Mutating a nanobody against the acyl carrier protein AcpXL

The nanobody in this exercise covers a largely hydrophobic patch of AcpXL, an acyl carrier protein from Pseudomonadota. The patch consists of one face of a helix and the loops beside it, with polar and charged side chains around the edge.

Target sequence: MSNSQIDEIMDIVAQKALLDRSRLKPEARLSDLNVSSLDMVEVVFALEDKFGITLPFNANTDGAGLATVGDVIALVEKQLSVQKAQG

Starting nanobody: QVQLVESGGGSVQAGGSLRLSCVASGDTSSIDLMGWFRQAPGKEREGVAALLLDNGRTYYADSVKGRFTVSLDNAKNTVYLQMNSLKPEDTALYYCAAFSVSLDSSGTFNFYYYWGQGTQVTVSA

Structure prediction before any mutation:
Amino acid sequence: MSNSQIDEIMDIVAQKALLDRSRLKPEARLSDLNVSSLDMVEVVFALEDKFGITLPFNANTDGAGLATVGDVIALVEKQLSVQKAQG
Amino acid sequence: QVQLVESGGGSVQAGGSLRLSCVASGDTSSIDLMGWFRQAPGKEREGVAALLLDNGRTYYADSVKGRFTVSLDNAKNTVYLQMNSLKPEDTALYYCAAFSVSLDSSGTFNFYYYWGQGTQVTVSA
């Protein structure tokens, strides 16, 4: 995943959760940033639109969840890899 | 548990319209988003349209923008897909989906997906 793609992910998170971009470090916990469940829904769908992926369908396998900003980045990277391999 | 039941599929000639319905039942208070996906023969399932239940914000695939409209009747727990100006390439099995996010006590967001059985839409030239 390129640095520009990582920047795009962080921009979307900041925009949808109304956060200062400087607070978005991979180790930062989403709950500590006061990200709500509704914010996360909007983040997920904005990422799907931006990257042409289907995160809700493949975002979590049996309760795998997102706790940090880094987890969001990893989710997008995983889904881009999966969808590219399938065509 | 959430159950989703689609209806309204059928056959139509190109340029025609159909309206799909999806009724949600069960523990529906936790649903954050409802939407429509479709799968044509030999292709992967793709997102078509979605609606956030909290604020009514909508999302559309580029291929359907301006032709399809997703809407919600909160009183009936029903989401609709109005499909106008239908094309043969819209032929697919259309699935209703629901999506729920919860934040647990450990600070982890958990995602839950619910799918209907699908309703067939066939558009002939």

Residues are numbered sequentially along each chain, without an antibody numbering scheme. All structures and binding outcomes here come from computer prediction, and none is a laboratory measurement.

At the start, the binder's CDR1 and CDR2 lie against the helix that carries target V41, E42 and F45. CDR3 touches the same helix and extends to the flanking stretches around target R29, F57 and L66. Each trial mutates the parent, meaning the best design so far, and is compared with it. Mutations always refer to the binder.

Problem 1. What does V101Y, in CDR3, do to predicted binding?

Solution. Predicted affinity decreases. Binder V101 rests against target S37 and V41, whereas the tyrosine variant has no reliable docked arrangement. A large aromatic ring probably does not fit this close to the helix. The parent stays.

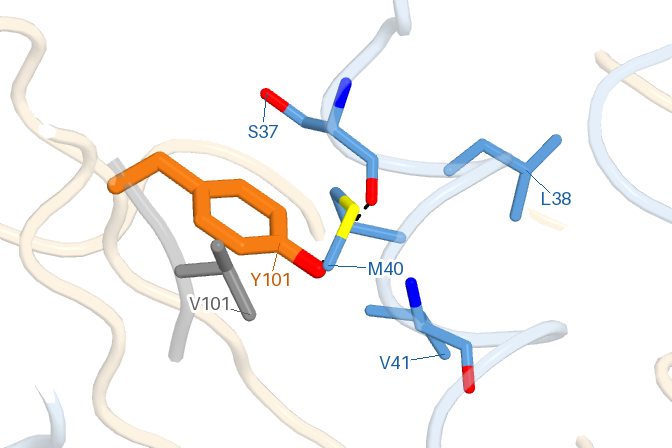
V101Y near target S37, L38, M40 and V41, with the old side chain gray, the new one orange and target residues blue. Each close-up shows one of several predicted models, with close polar atoms joined by dashes; only those that persist from model to model count as bonds in the text.

Problem 2. How does the CDR3 combination V101I+L103I+T108I compare with the parent?

Solution. Predicted binding is about the same. Binder I101 keeps the contacts with target S37 and V41, I103 touches target S36 in place of S31, and I108 stays on target G65. Isoleucine branches like valine and threonine, which may explain the tolerance. The mutations are not kept.

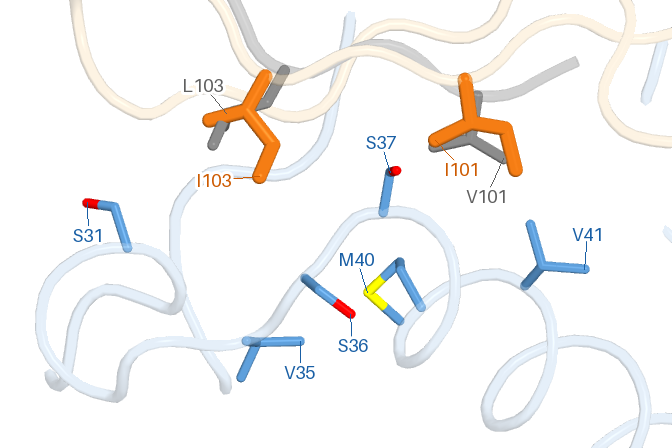
V101I and L103I with target S31, S36, S37 and V41.

Problem 3. What follows from V101P in CDR3?

Solution. The variant is predicted to bind worse. The valine's packing on target S37 and V41 gives way to an uncertain placement of the binder. Proline is compact, but it restricts the backbone and lacks an amide hydrogen, so it may distort the loop. Valine stays.

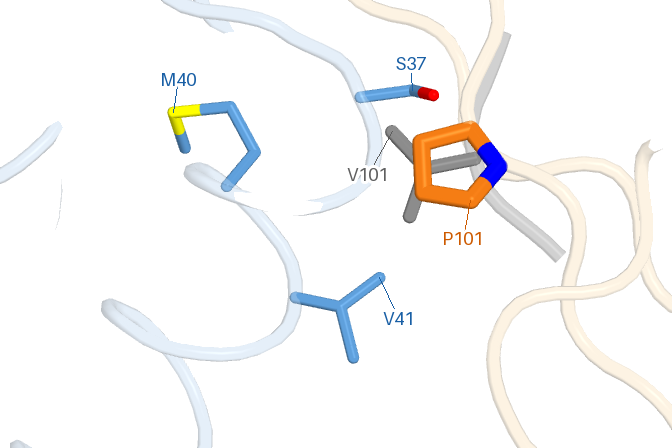
V101P beside target S37, M40 and V41.

Problem 4. How does F99W, near the start of CDR3, affect the modelled interaction?

Solution. Its strength hardly changes. Binder F99 lies on target V41, while the larger tryptophan lies on target F45, and binder D32 loses its own contact with V41. This looks like an even exchange of packing partners. The parent is retained.

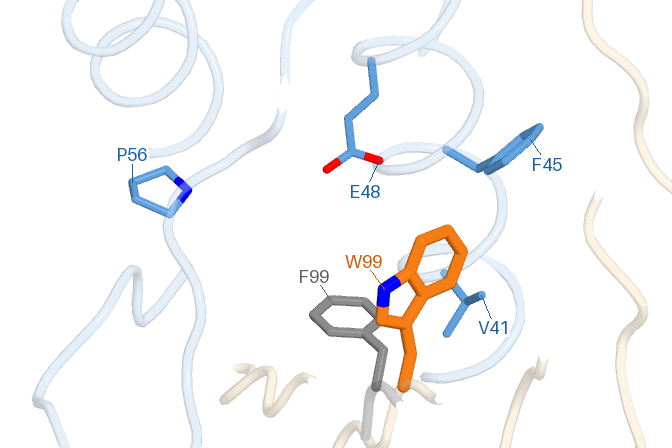
F99W with target V41, F45 and E48.

Problem 5. What is the outcome of Y59F+F99N+F111L, spanning CDR2 and CDR3?

Solution. Predicted affinity stays about level. Binder F59 packs on target F45 as the tyrosine does, N99 only grazes target V41, and L111 adds target F57 to the existing contacts with V44 and L66.

Elsewhere, binder V101, T108 and W115 gain target M40, L66 and T54, respectively, while binder D54 and L103 leave target L38 and S31. Gains and losses may cancel, but the individual effects cannot be separated. None of the mutations is kept.

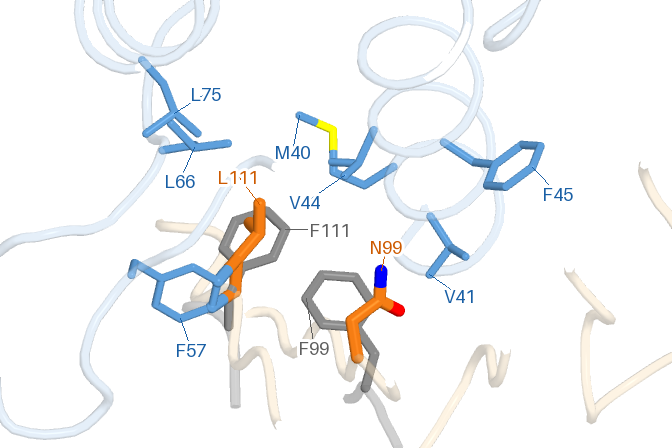
F111L and F99N among target V41, V44, F57 and L66.

Problem 6. How does the design respond to L33N in CDR1?

Solution. The modelled interaction is essentially unchanged. Asparagine touches target F45 just as leucine does, and binder V101 gains a hydrogen bond involving the backbone with target S37. Position 33 apparently does not need a hydrophobic side chain of leucine's size. The parent stays.

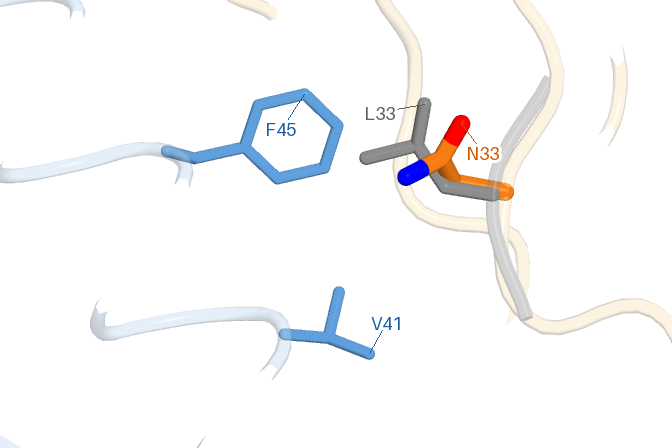
L33N next to target V41 and F45.

Problem 7. What happens with F109I in CDR3?

Solution. Predicted binding is weaker. Binder F109 nestles among target L30, V35, S36, S37 and M40, and its backbone hydrogen-bonds to that of target L66. With isoleucine, the complex cannot be placed with confidence. Hydrophobicity alone seems insufficient to replace the flat ring here, and the mutation is dropped.

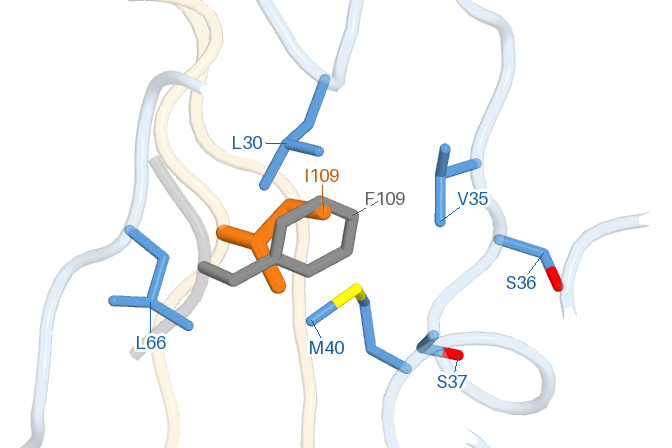
F109I among target L30, V35, S36, S37, M40 and L66.

Problem 8. Where does D54N+Y59L+G107E, in CDR2 and CDR3, leave predicted affinity?

Solution. It stays close to the parent's. Binder G107 has only glancing contacts, whereas E107 forms a salt bridge with target R29 and both packs against and hydrogen-bonds to target S31. It also sits near the negative charge of target D32, which may offset the attraction.

Binder N54 largely lets go of target L38, and L59 still rests on target F45. Binder T108 gains target L66, while L103 loses target S31. A new salt bridge thus does not guarantee a gain, and the set is not kept.

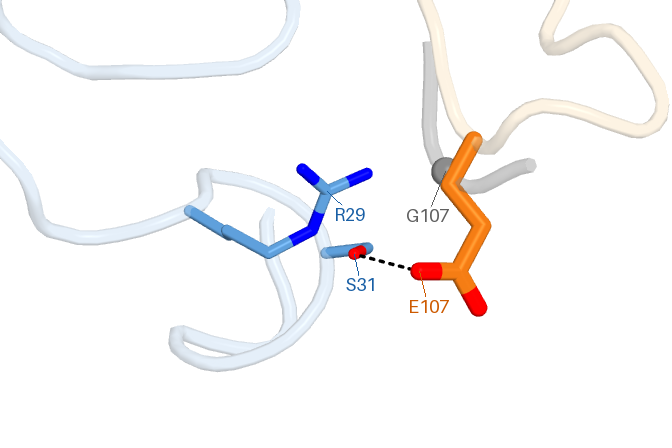
G107E with target R29 and S31.

Problem 9. What is the effect of F109R in CDR3?

Solution. The variant is predicted to bind about as well, but in a different pose. Arginine lies against target S31, without the phenylalanine's packing around target L30 and M40 or its backbone bond to L66. The result therefore describes another arrangement and does not show that arginine suits the original site. The parent is unchanged.

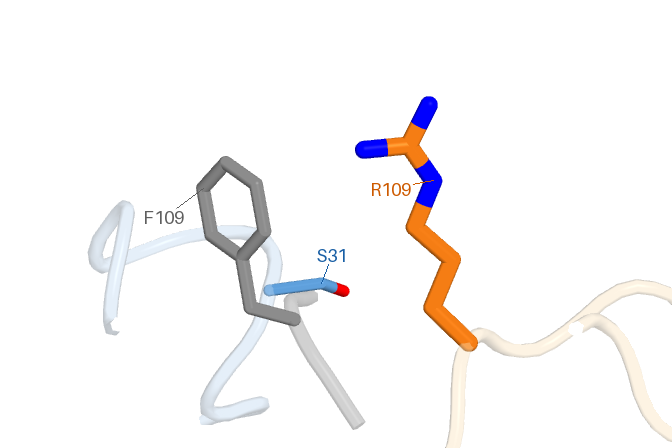
F109R near target S31, with the old binder laid onto the new pose.

Problem 10. How does Y112K, late in CDR3, fare?

Solution. Predicted affinity increases. Binder Y112 has no consistent partner on the target, while lysine packs against target A59. Binder T108 also gains target L66, and binder Y113 forms a backbone-to-backbone hydrogen bond with target F57.

The lysine has no salt bridge to explain the gain. More plausibly, its slim, flexible chain lets this part of CDR3 settle against the target loop. Y112K is carried into the new parent.

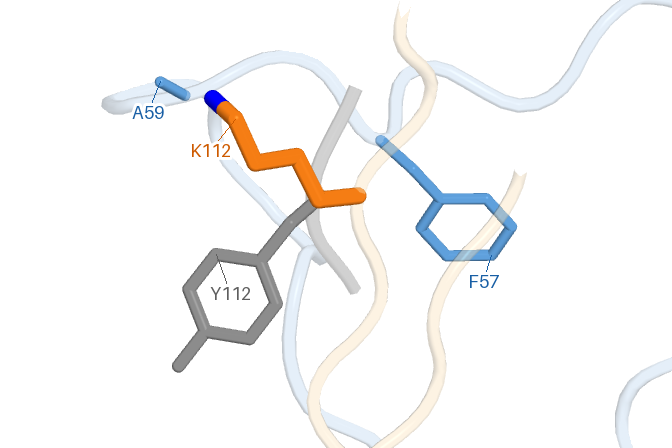
Y112K beside target F57 and A59.

Problem 11. What does R57N, in CDR2, do on this parent?

Solution. Predicted binding shows no clear shift. Both arginine and asparagine merely brush target E42, so there seems to be little interaction to lose in this parent. Arginine stays.

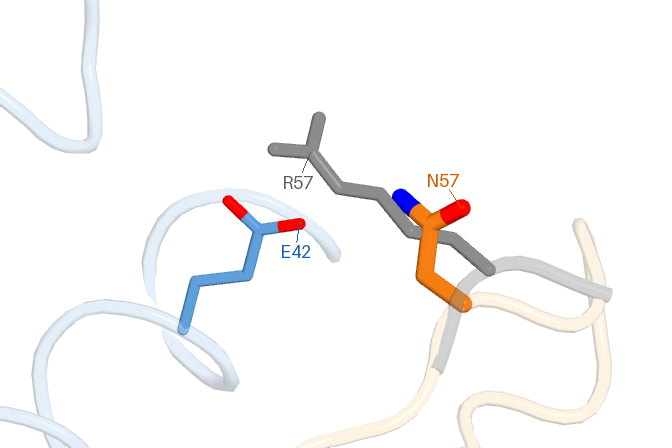
R57N near target E42.

Problem 12. What results from F109K in CDR3?

Solution. The modelled interaction gets much weaker. No dependable pose replaces the one in which binder F109 packs around target L30 and M40 and bonds to the backbone of L66. A charged, flexible chain probably suits this partly hydrophobic site poorly, and lysine, unlike arginine, yields no convincing alternative arrangement. The mutation is discarded.

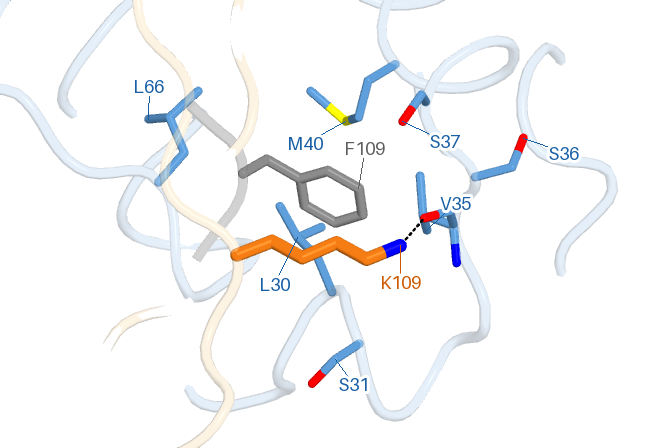
F109K with target L30, V35, S36, S37, M40 and L66.

Problem 13. How does Y113R, in CDR3, compare with the parent?

Solution. It is predicted to bind better. Binder Y113 packs on and hydrogen-bonds to target E48, and arginine forms a salt bridge with that glutamate. It preserves the packing and backbone bond with target F57 and adds a backbone bond with target A59.

Arginine seems well matched, since its hydrocarbon stem can lie on the ring while its positive tip meets the acid. Y113R joins Y112K in the parent.

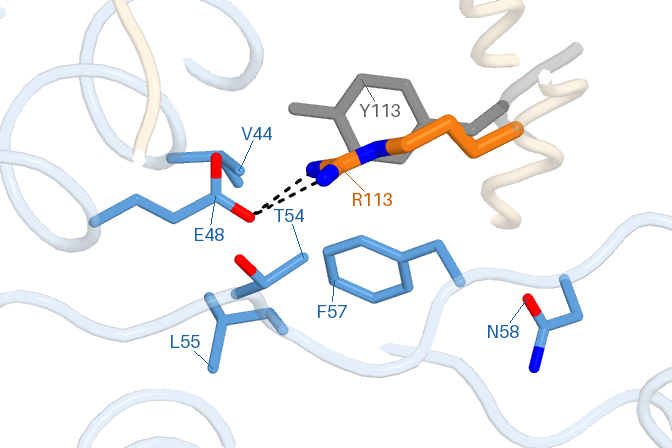
Y113R with target E48, L55 and F57.

Problem 14. What comes of L33A+F99L+N110K, in CDR1 and CDR3?

Solution. Predicted binding is much stronger. In this parent, binder L33 touches target V41, and the alanine touches target F45 instead. Binder L99 keeps the phenylalanine's contacts with target V41 and F57 but gives up V44. Binder K110 packs on target G65, which the asparagine only skims.

Binder F37, L52 and T108 also gain target T54, F45 and A67, respectively, although binder R113 loses its backbone bond to target F57. Smaller side chains at 33 and 99 may let the surfaces fit more closely, but no single mutation can be credited. All three are carried forward.

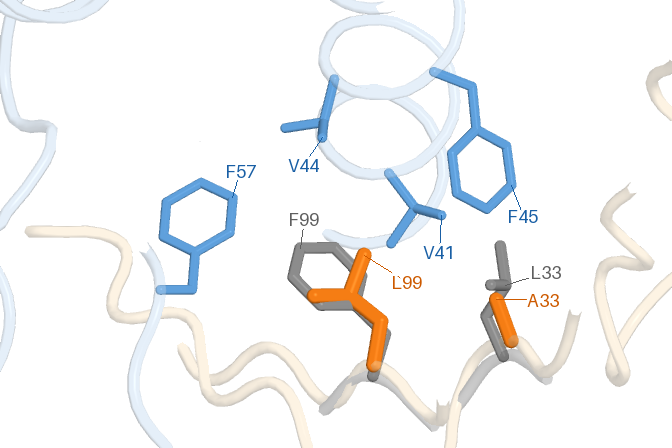
F99L and L33A with target V41, V44, F45 and F57.

Problem 15. What does L99G, in CDR3, do to the modelled interaction?

Solution. It gets weaker. Glycine makes no lasting contact where binder L99 packs on target V41 and F57. Binder A33 and L52 also lose target F45, and binder F37 loses target T54. Removing the side chain entirely probably leaves a gap and loosens the loop. Leucine stays.

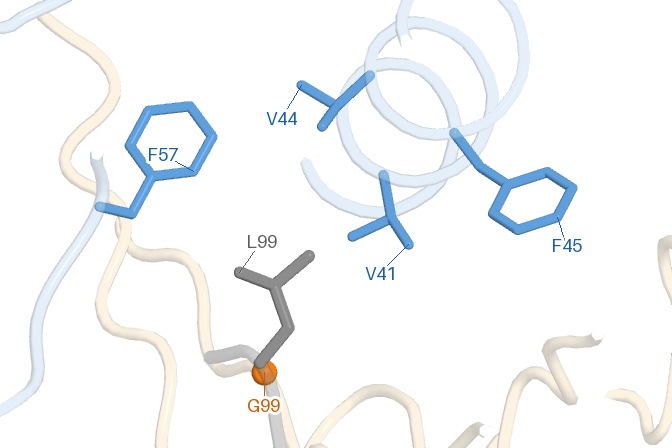
L99G near target V41, V44, F45 and F57.

Problem 16. What is the effect of L103V in CDR3?

Solution. Predicted affinity is much the same. Leucine and valine each make only slight contact with target S37, suggesting that this position lies at the fringe of the interface. The mutation is not kept.

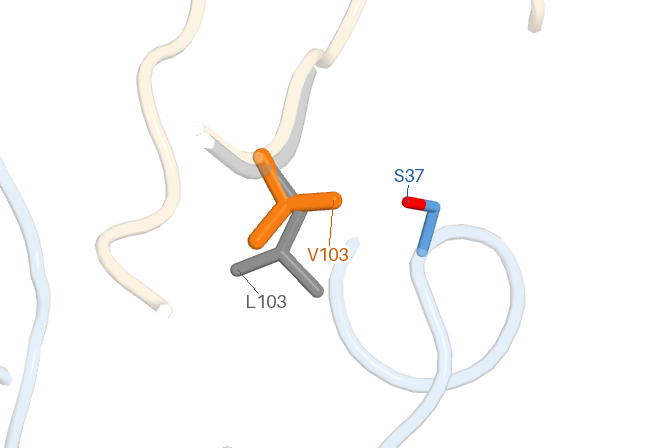
L103V beside target S37.

Problem 17. How does the design fare with F109L in CDR3?

Solution. It is predicted to bind far worse. Leucine retains the packing on target M40 and the backbone bond to target L66, but loses target L30, S36 and S37. With that bond intact, the likely cause is that leucine fills less of the site than the ring does. Phenylalanine stays.

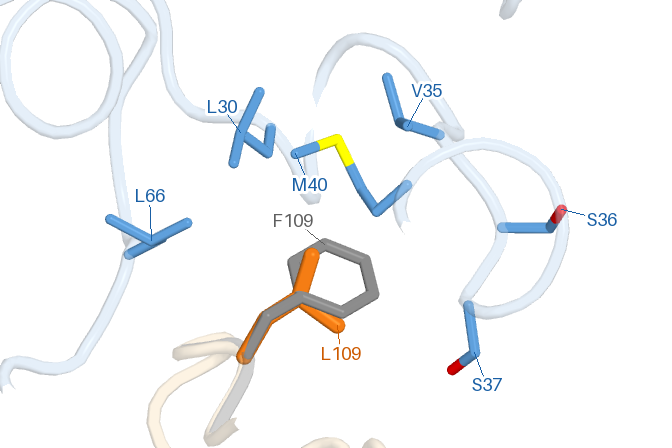
F109L among target L30, S36, S37, M40 and L66.

Problem 18. What happens with S106N in CDR3?

Solution. Predicted binding holds about steady. Serine and asparagine make the same hydrogen bond to target R29, and because it involves the backbone, it may depend little on this side chain. The parent is retained.

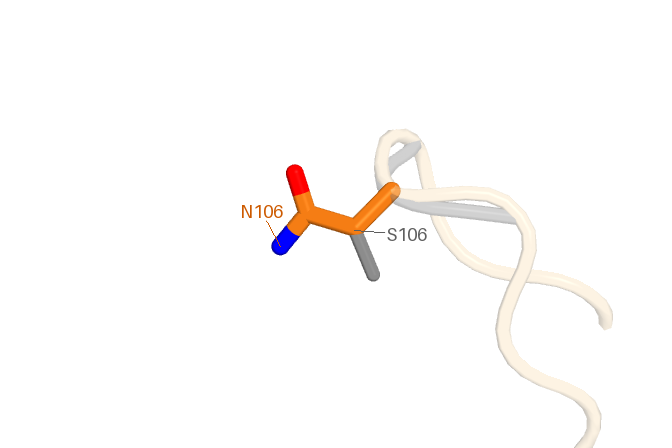
S106N, with no target residue close enough to be drawn.

The best design overall is the one from trial 14, carrying L33A+F99L+N110K+Y112K+Y113R. It is predicted to bind far better than the starting nanobody, and its interface is modelled with confidence.

Final nanobody: QVQLVESGGGSVQAGGSLRLSCVASGDTSSIDAMGWFRQAPGKEREGVAALLLDNGRTYYADSVKGRFTVSLDNAKNTVYLQMNSLKPEDTALYYCAALSVSLDSSGTFKFKRYWGQGTQVTVSA

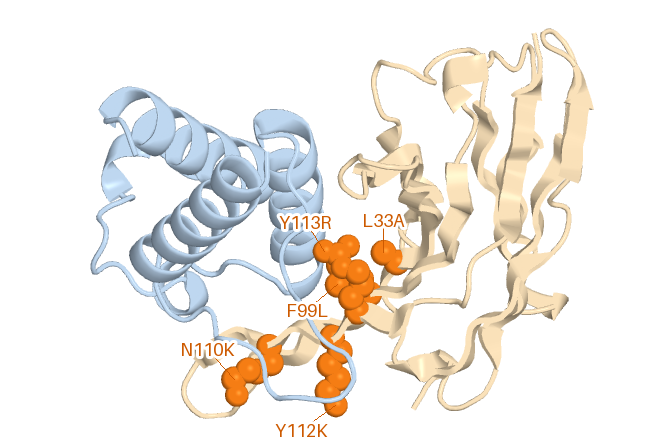
The whole final complex, with the target pale blue, the binder pale orange and side chains that differ from the start shown as orange spheres.

For this target, the predictions favor a phenylalanine at binder 109, seated among target L30, S36, S37 and M40 with its backbone bonded to L66. Isoleucine, leucine and lysine all weaken predicted binding, and arginine matches it only in another pose.

Along the target helix, they favor hydrophobic side chains of moderate size: valine or perhaps isoleucine at binder 101, and leucine at 99, together with alanine at 33 and lysine at 110. Tyrosine or proline at 101 and glycine at 99 are best avoided. Binder F111 covers target M40, V41, V44, F57 and L66, while binder A50, L52 and Y59 surround target F45.

At the end of CDR3, the predictions favor lysine at binder 112 against target A59, and arginine at 113 to pair with target E48 while its backbone bonds to the neighboring target loop. Binder R57 also forms a salt bridge with target E42 in the final model, although replacing it in an earlier parent makes little predicted difference. The substitutions tried at binder 103 and 106 likewise matter little, so the predictions point mainly to a close fit on the hydrophobic patch and well-placed backbone and charge pairing beside it.